The target is mannose-6-phosphate isomerase.

Target sequence: MEPVNLDESFASFDETWAPRIAAELNDYAVKVAKLDGEFVWHAHDETDELFLVRDGRLRIEFRDRDDAVLGSGDLLVVPRGVEHRPVALEPTEVLLVEPTETLNTGDVEASDLTHGDPERLS

Starting binder: SEEIKKFIKEYYRNNGFISQELKKILVDYAIKNGLAKQDPEDPNVYFIDFEYKGYRLKAIVLKKSDGTLLMMHEIKRIKKNQ

Predicted structure:
């Protein structure tokens, strides 16, 4: 196993609002993203979402409670079902944590898209 | 659909990065096939959530006035029933 250097991860792309998988832990992905400006109101009905600000300043707006402002080193878990809108008050680097798998109730045919996907950052 | 297959392959090949071209391909496919839900409060926002050959494709899309797409997306592998 090799450590992931976050400076190198963030240096590898420029697009905002386009998360990249930096690592996996159990059935969760640790993603890195660059944020600038506002996104949209949304909620994740089935999953909590972790925001960790590595650098910058992020306001997470809520409809039903006070907004949260995160600076470098702050983290916040937005519970499932809670509608929010992320607003980067300046160029901001974040880590996100969310699941990589979901259950279904039907059979799913393995196809030529079946992959071992072990070295996503290498 | 060859378009969605390409989208999934590039997603994994590039550790989750998707070009503007591929974002437009996904959005156009989803709208054409009734797989995109427009936000009733913001006509520039779409929610996409559908299955393709063992993957769940989920995306939150903002179409900016200049035509560029901001897209937060995830692709998940689907586990079989227990």
């Amino acid at each position: 196993m090799e450590p992931v250097n976050l400076d190198e991860s963030f240096a590898s792309f420029d697009e905002t609002w386009a998360p990249r998988i930096a690592a996996e832990l159990n059935d969760y992905a640790v993603k890195v993203a660059k944020l600038d400006g506002e996104f949209v109101w949304h909620a994740h009905d089935e999953t909590d979402e972790l925001f960790l600000v590595r650098d910058g300043r992020l306001r997470i707006e809520f409809r039903d409670r006070d907004d949260a402002v995160l600076g470098s080193g702050d983290l916040l878990v937005v519970p499932r079902g809670v509608e929010h809108r992320p607003v980067a008050l300046e160029p901001t680097e974040v880590l996100l944590v969310e699941p990589t798998e979901t259950l279904n109730t039907g059979d799913v045919e393995a196809s030529d898209l079946t992959h071992g996907d072990p070295e996503r950052l290498s | 659909s060859e378009e969605i297959k390409k989208f999934i392959k590039e997603y994994y090949r590039n550790n989750g990065f998707i070009s503007q071209e591929l974002k437009k391909i996904l959005v156009d496919y989803a709208i054409k096939n009734g797989l995109a839900k427009q936000d009733p409060e913001d006509p520039n926002v779409y929610f996409i959530d559908f299955e393709y050959k063992g993957y769940r494709l989920k995306a939150i899309v903002l179409k900016k006035s200049d035509g560029t797409l901001l897209m937060m997306h995830e692709i998940k592998r689907i586990k079989k029933n227990q």

Every structure and binding outcome here is a prediction, with no measurement behind it.

## Variant 1: I60→Q

I60→Q on the binder sends predicted binding far below that of the starting design, our first incumbent. I60, on strand 3, rests against the target's F39 and H42. With glutamine, the binder has no reliable placement, perhaps because a polar amide is a poor partner for those rings.

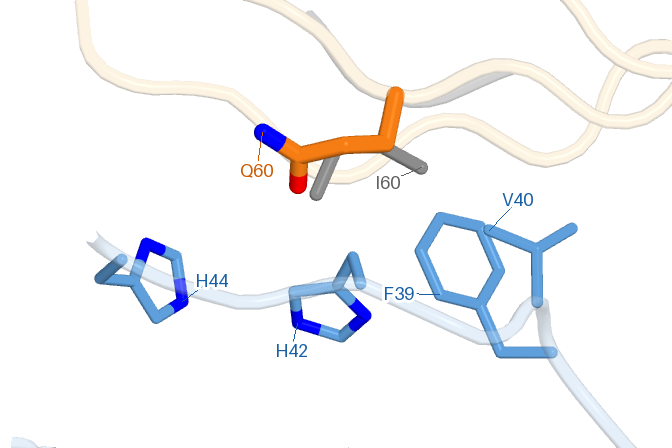
I60→Q, with the old side chain in gray, the new one in orange, and target residues F39, V40, H42 and H44 in blue. These views use one predicted model apiece and draw its polar contacts as dashes; only those that persist from model to model count as bonds in the text.

## Variant 2: Y12→K

With Y12→K introduced, predicted affinity falls. Y12, on helix 1, has no consistent target contact in the incumbent, and the variant's position is uncertain, so the contacts don't explain the drop.

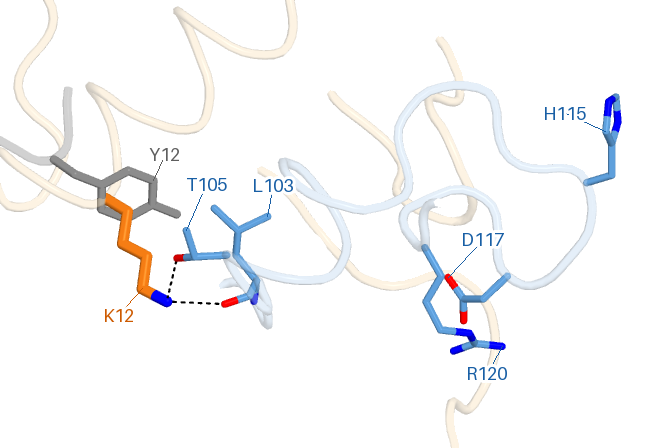
Y12→K near the target's H115, D117 and R120.

## Variant 3: L70→K

With L70→K, the modelled complex seems more loosely bound. The strand 4 leucine lies against target W17, while the lysine variant finds no dependable fit. A charged tip probably suits the broad indole ring less well than a hydrocarbon does.

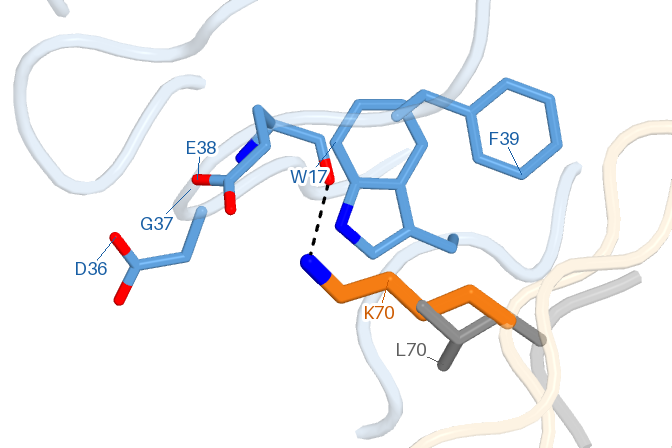
L70→K near the target's W17, E38 and F39.

## Variant 4: H73→D + K80→E

The verdict on H73→D + K80→E is a greatly improved binder in the prediction, and both substitutions carry forward. On strand 4, H73 only grazes target K31, whereas D73 makes a backbone hydrogen bond to it. Loop position 80 trades light contact with the target's L103, N104 and V108 for equally light contact with A110 and L113.

Elsewhere, binder Y55 gains packing and a hydrogen bond with target T114, and binder R77 hydrogen-bonds to the backbone of target G116. An acid beside K31 makes chemical sense, but neither substitution can be credited alone.

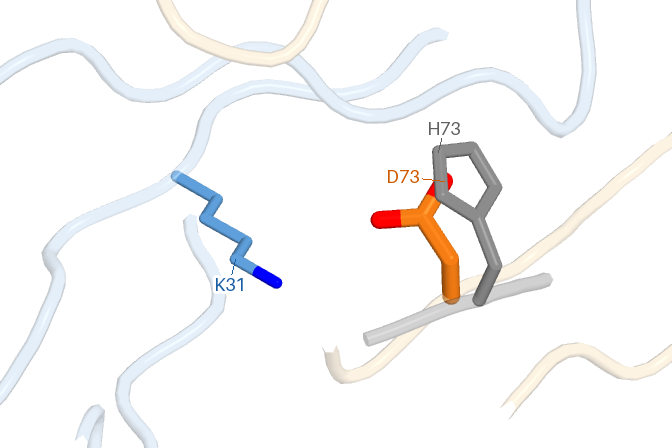
H73→D beside the target's K31.

## Variant 5: K53→E

If K53→E is introduced, the prediction is severe impairment relative to the new incumbent. This loop lysine leans on target L121, and the variant cannot be placed with confidence. Glutamate offers less hydrocarbon for packing and may be repelled by nearby target D112.

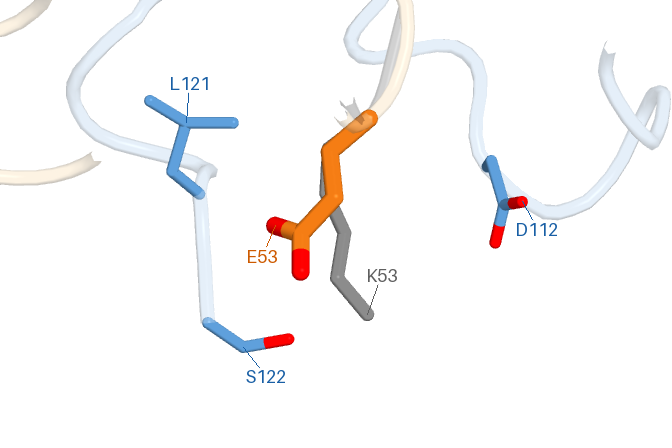
K53→E, laid onto the incumbent's pose, with target D112, L121 and S122.

## Variant 6: G16→F

G16→F takes computed binding sharply down. The loop glycine brushes the target's P19 and I21, and no clear binding mode emerges with phenylalanine. A bulky ring may distort this loop, where neighboring binder N15 pairs its backbone with that of target I21.

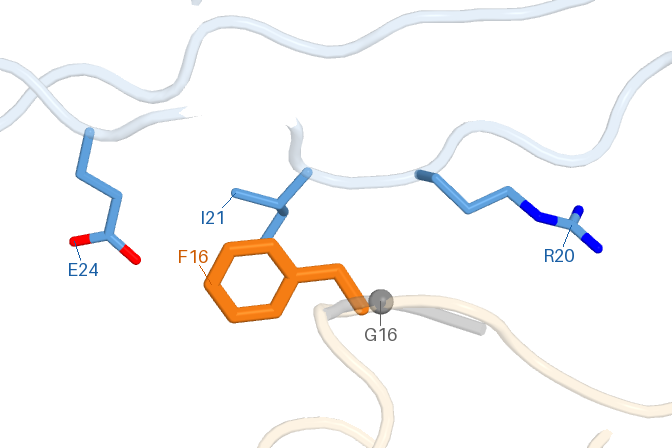
G16→F, laid onto the incumbent's pose, with target R20, I21 and E24.

## Variant 7: F17→Q

With F17→Q in place, expected affinity falls. Glutamine still lies against target R20 from the binder's loop, and binder D73 gains a salt bridge to target K31. However, binder Q20 loses its hydrogen bond to target E15, and binder Y55 lets go of target T114. A flat ring against arginine may seat the binder better than a flexible amide.

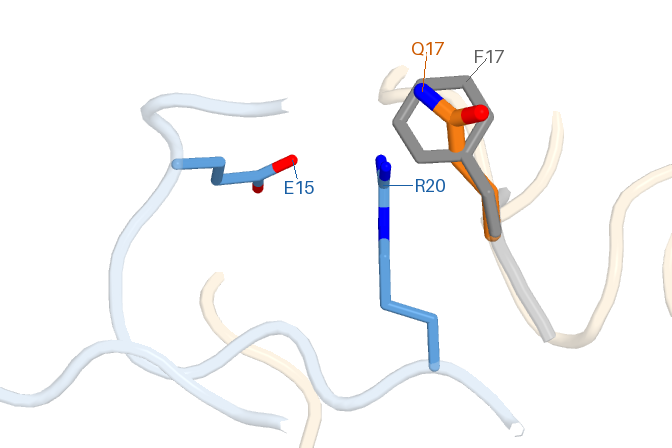
F17→Q with the target's E15 and R20.

## Variant 8: Q20→H + K53→E

With Q20→H + K53→E, the predicted complex looks much looser. Q20, on helix 2, hydrogen-bonds to target E15, and K53 meets target L121; neither replacement keeps a steady contact. The binder's K5, K9 and Y12 also lose contacts with the target's P118 or S122. K53→E is damaging alone, so histidine's share is unclear.

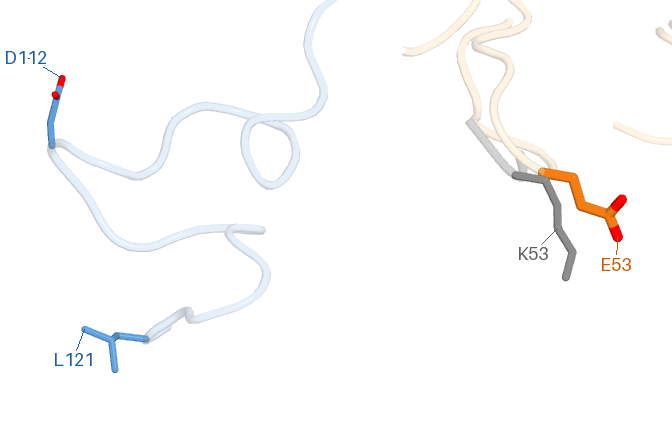
K53→E with the target's D112 and L121.

## Variant 9: F47→Y

The F47→Y variant is predicted to be a badly impaired binder. F47, on strand 2, only skims the target's W41 and H42, yet one added hydroxyl leaves the complex ill-defined. The ring may occupy a nonpolar space that cannot accommodate it.

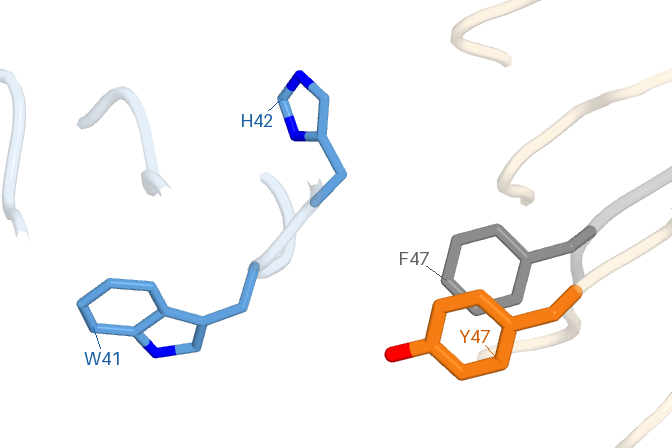
F47→Y beside the target's W41 and H42.

## Variant 10: F47→D

Introduce F47→D, and the computed result is a major impairment. The light touch on target W41 and H42 gives way to an uncertain placement. Both replacements add polarity, suggesting that phenylalanine provides hydrophobic support, possibly within the binder's own fold.

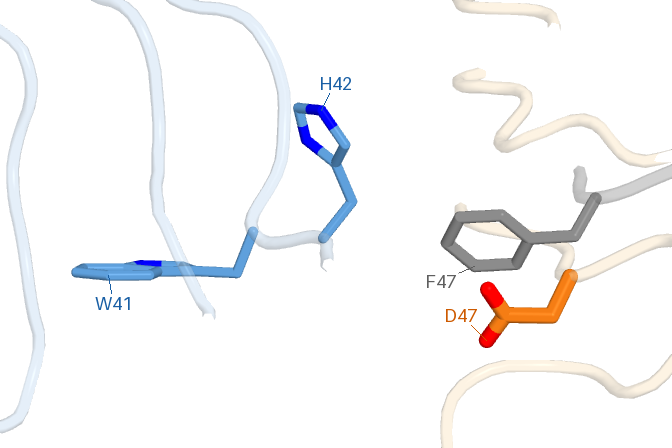
F47→D beside the target's W41 and H42.

## Variant 11: K76→M

K76→M puts predicted binding far below the incumbent's. K76, on strand 4, runs along the target's T100, E101 and T102 and hydrogen-bonds to the backbone of P99. Methionine has similar reach but cannot donate that bond, which may be why no convincing complex forms.

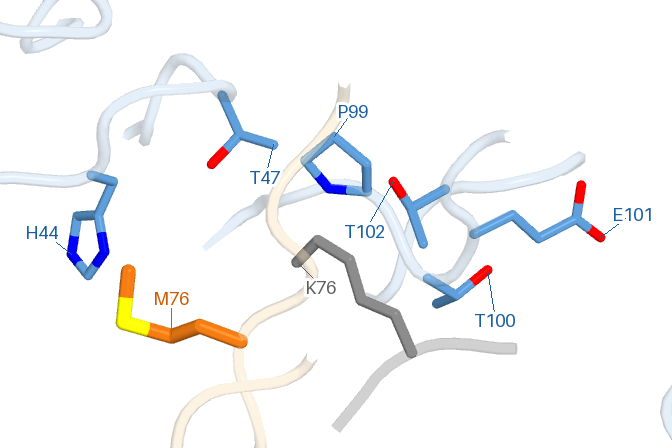
K76→M, laid onto the incumbent's pose, with target P99, T100, E101 and T102.

## Variant 12: R56→F + E74→D

With R56→F + E74→D introduced, modelled affinity falls steeply. R56, on strand 3, forms a salt bridge with target E46 and rests on T102; phenylalanine loses the bridge and hardly reaches T102. On strand 4, the shorter D74 gives up E74's hydrogen bond and packing with target H44 while staying near the like charge of target E98. Either loss could matter.

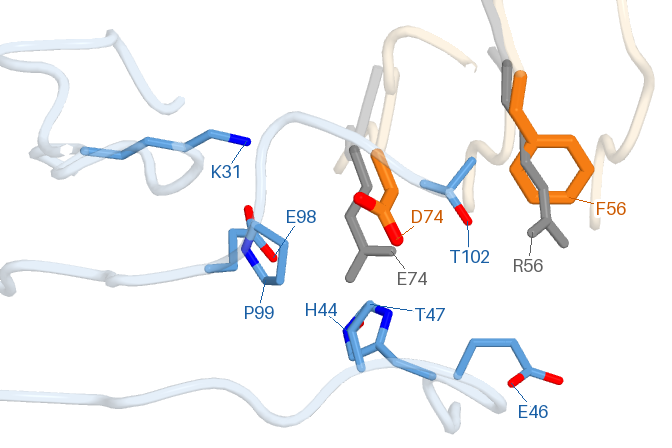
R56→F + E74→D with the target's H44, E46, E98 and T102.

## Variant 13: L69→S + L70→Y

With L69→S + L70→Y, the computed complex seems far more loosely bound, with no settled arrangement. In the incumbent's strand 4, L69 grazes target E15 and L70 sits against W17. Tyrosine, like lysine earlier, is longer and more polar than leucine, though the serine could also be responsible.

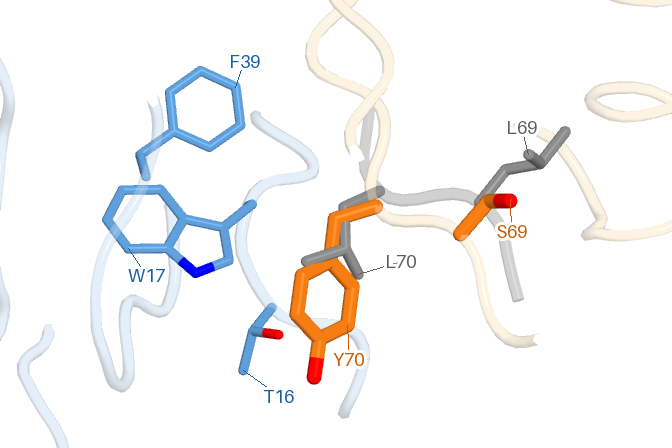
L69→S + L70→Y near the target's T16, W17 and F39.

## Variant 14: I60→L + M71→L

For I60→L + M71→L, the predicted verdict is a much weaker binder. I60 nestles against target F39 and H42, while M71, on strand 4, lightly touches target W17, A18 and P19. Both positions stay hydrophobic, yet the placement becomes unreliable, so shape probably matters at one or both.

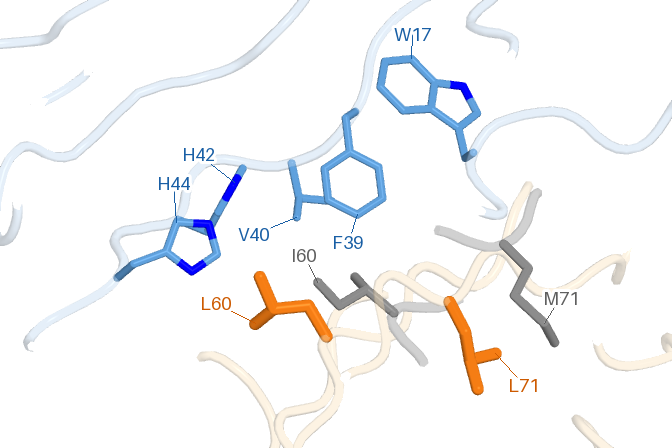
I60→L + M71→L with the target's W17, F39 and H42.

## Variant 15: M71→F

If M71→F is introduced, binding is expected to suffer heavily. Methionine's faint contacts around target W17 hardly explain why the variant has no trustworthy fit. Its flexible, unbranched chain may fill a space that a rigid ring cannot.

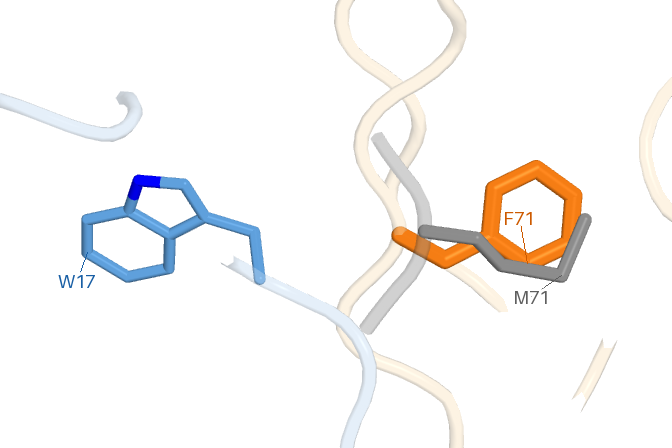
M71→F beside the target's W17.

## Variant 16: D39→S

D39→S moves predicted binding up, and this variant becomes the incumbent. Neither residue at this loop position steadily contacts the target. Elsewhere, binder E41 and D73 gain salt bridges with target R63 and K31, respectively, and binder E74 hydrogen-bonds to target T47, while binder Y11 leaves target I21. The benefit seems indirect, perhaps through the loop resettling once a charge is removed.

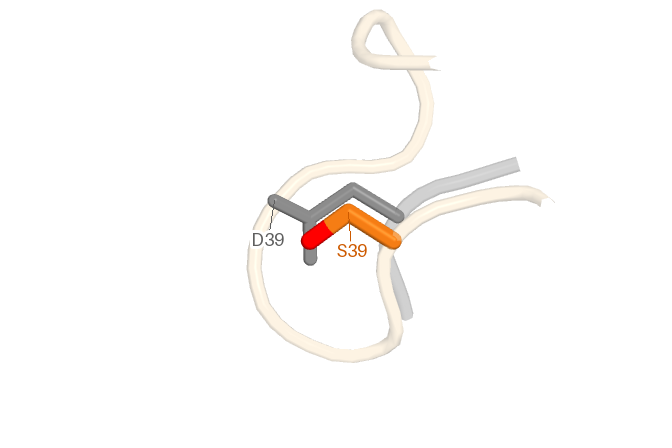
D39→S, with no target residue close enough to be drawn.

## Variant 17: K23→G + K79→E

With K23→G + K79→E, predicted affinity drops a long way. K23, on helix 2, forms a salt bridge with target E15. K79, on strand 4, forms another with target E101 and pairs its backbone with T102 and N104. Neither replacement holds a steady contact. Removing one positive charge and reversing another plausibly costs both attractions, and glycine may also weaken the helix.

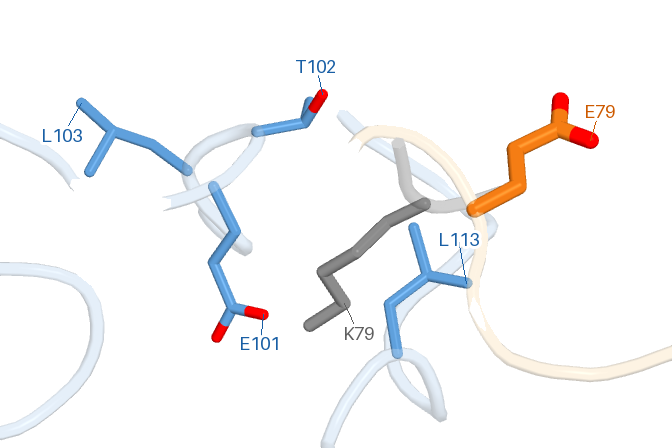
K79→E with the target's E101, T102, L103 and L113.

## Variant 18: K79→R

With K79→R, the modelled complex seems about as tightly bound, and the incumbent keeps its lysine. Arginine preserves the salt bridge to target E101 and the backbone bonds to T102 and N104, though not the packing against L103. Either long, positive side chain appears to serve.

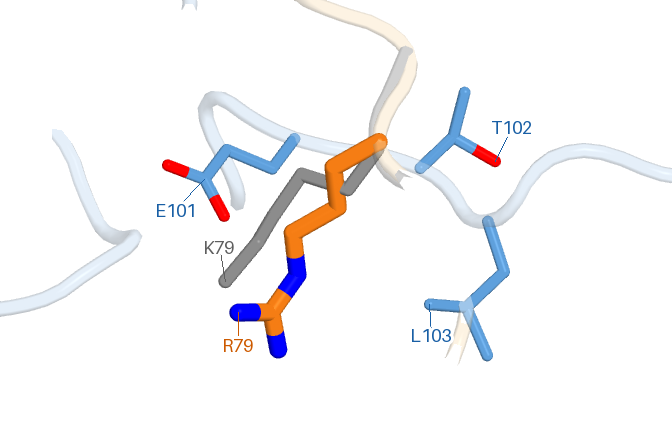
K79→R with the target's E101, T102 and L103.

## Variant 19: E51→Y + M71→F

The E51→Y + M71→F variant is computed to be a far poorer binder, with no assured position on the target. Replacing E51, on strand 2, removes a negative charge near target D107, which might be expected to help. But M71, which skims target W17 and P19, has already responded badly to phenylalanine, and that could mask any benefit.

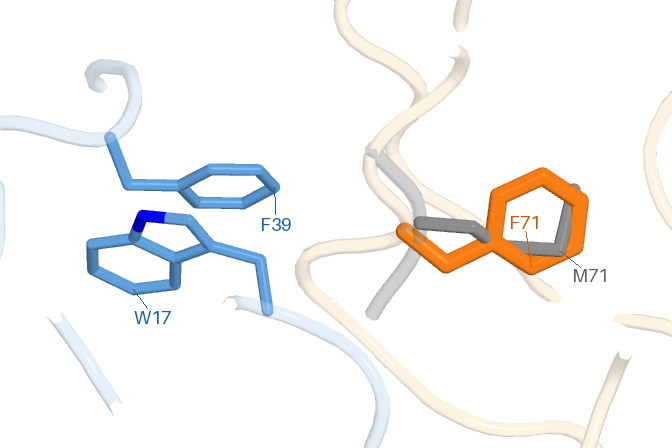
M71→F, laid onto the incumbent's pose, with target W17 and F39.

## What this target wants

The best design carries D39→S + H73→D + K80→E and is predicted to bind far better than the start, with a confidently modelled interface.

Final binder: SEEIKKFIKEYYRNNGFISQELKKILVDYAIKNGLAKQSPEDPNVYFIDFEYKGYRLKAIVLKKSDGTLLMMDEIKRIKENQ

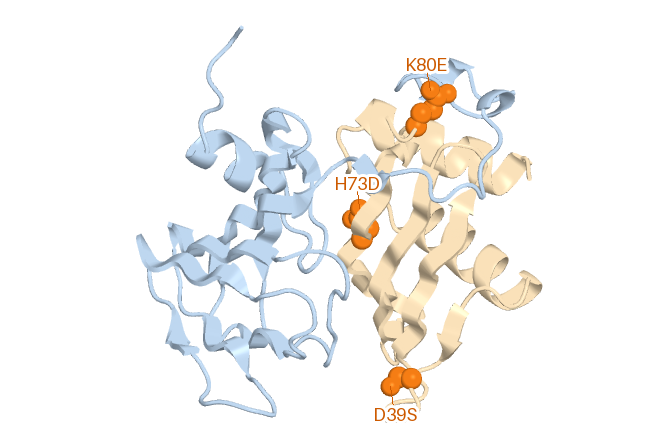
The final complex, with the target in pale blue, the binder in pale orange, and the side chains from D39→S + H73→D + K80→E as orange spheres.

The predictions favor a closely fitted hydrophobic patch, with binder I60 against target F39 and H42, and binder L70 and M72 against target W17. Further along strand 4, binder R77 and K79 pair their backbones with the target's T100 to N104 stretch, and position 76 appears to need a hydrogen-bond donor such as lysine.

Around these, the favored design matches charges: binder K23, R56 and K79 (or R79) face target E15, E46 and E101, while binder E41 and D73 face target R63 and K31. It keeps E80, which arrived with D73, along with serine at 39, phenylalanine at 17 against target R20, and K53 and Y55 against the target's C-terminal stretch.

The predictions argue against polar replacements at binder positions 47, 60 and 70, an acid at 53, lysine at 12, and bulky rings at 16 or 71. Binder G16, F47 and M71 scarcely meet the target, yet are best left as they are.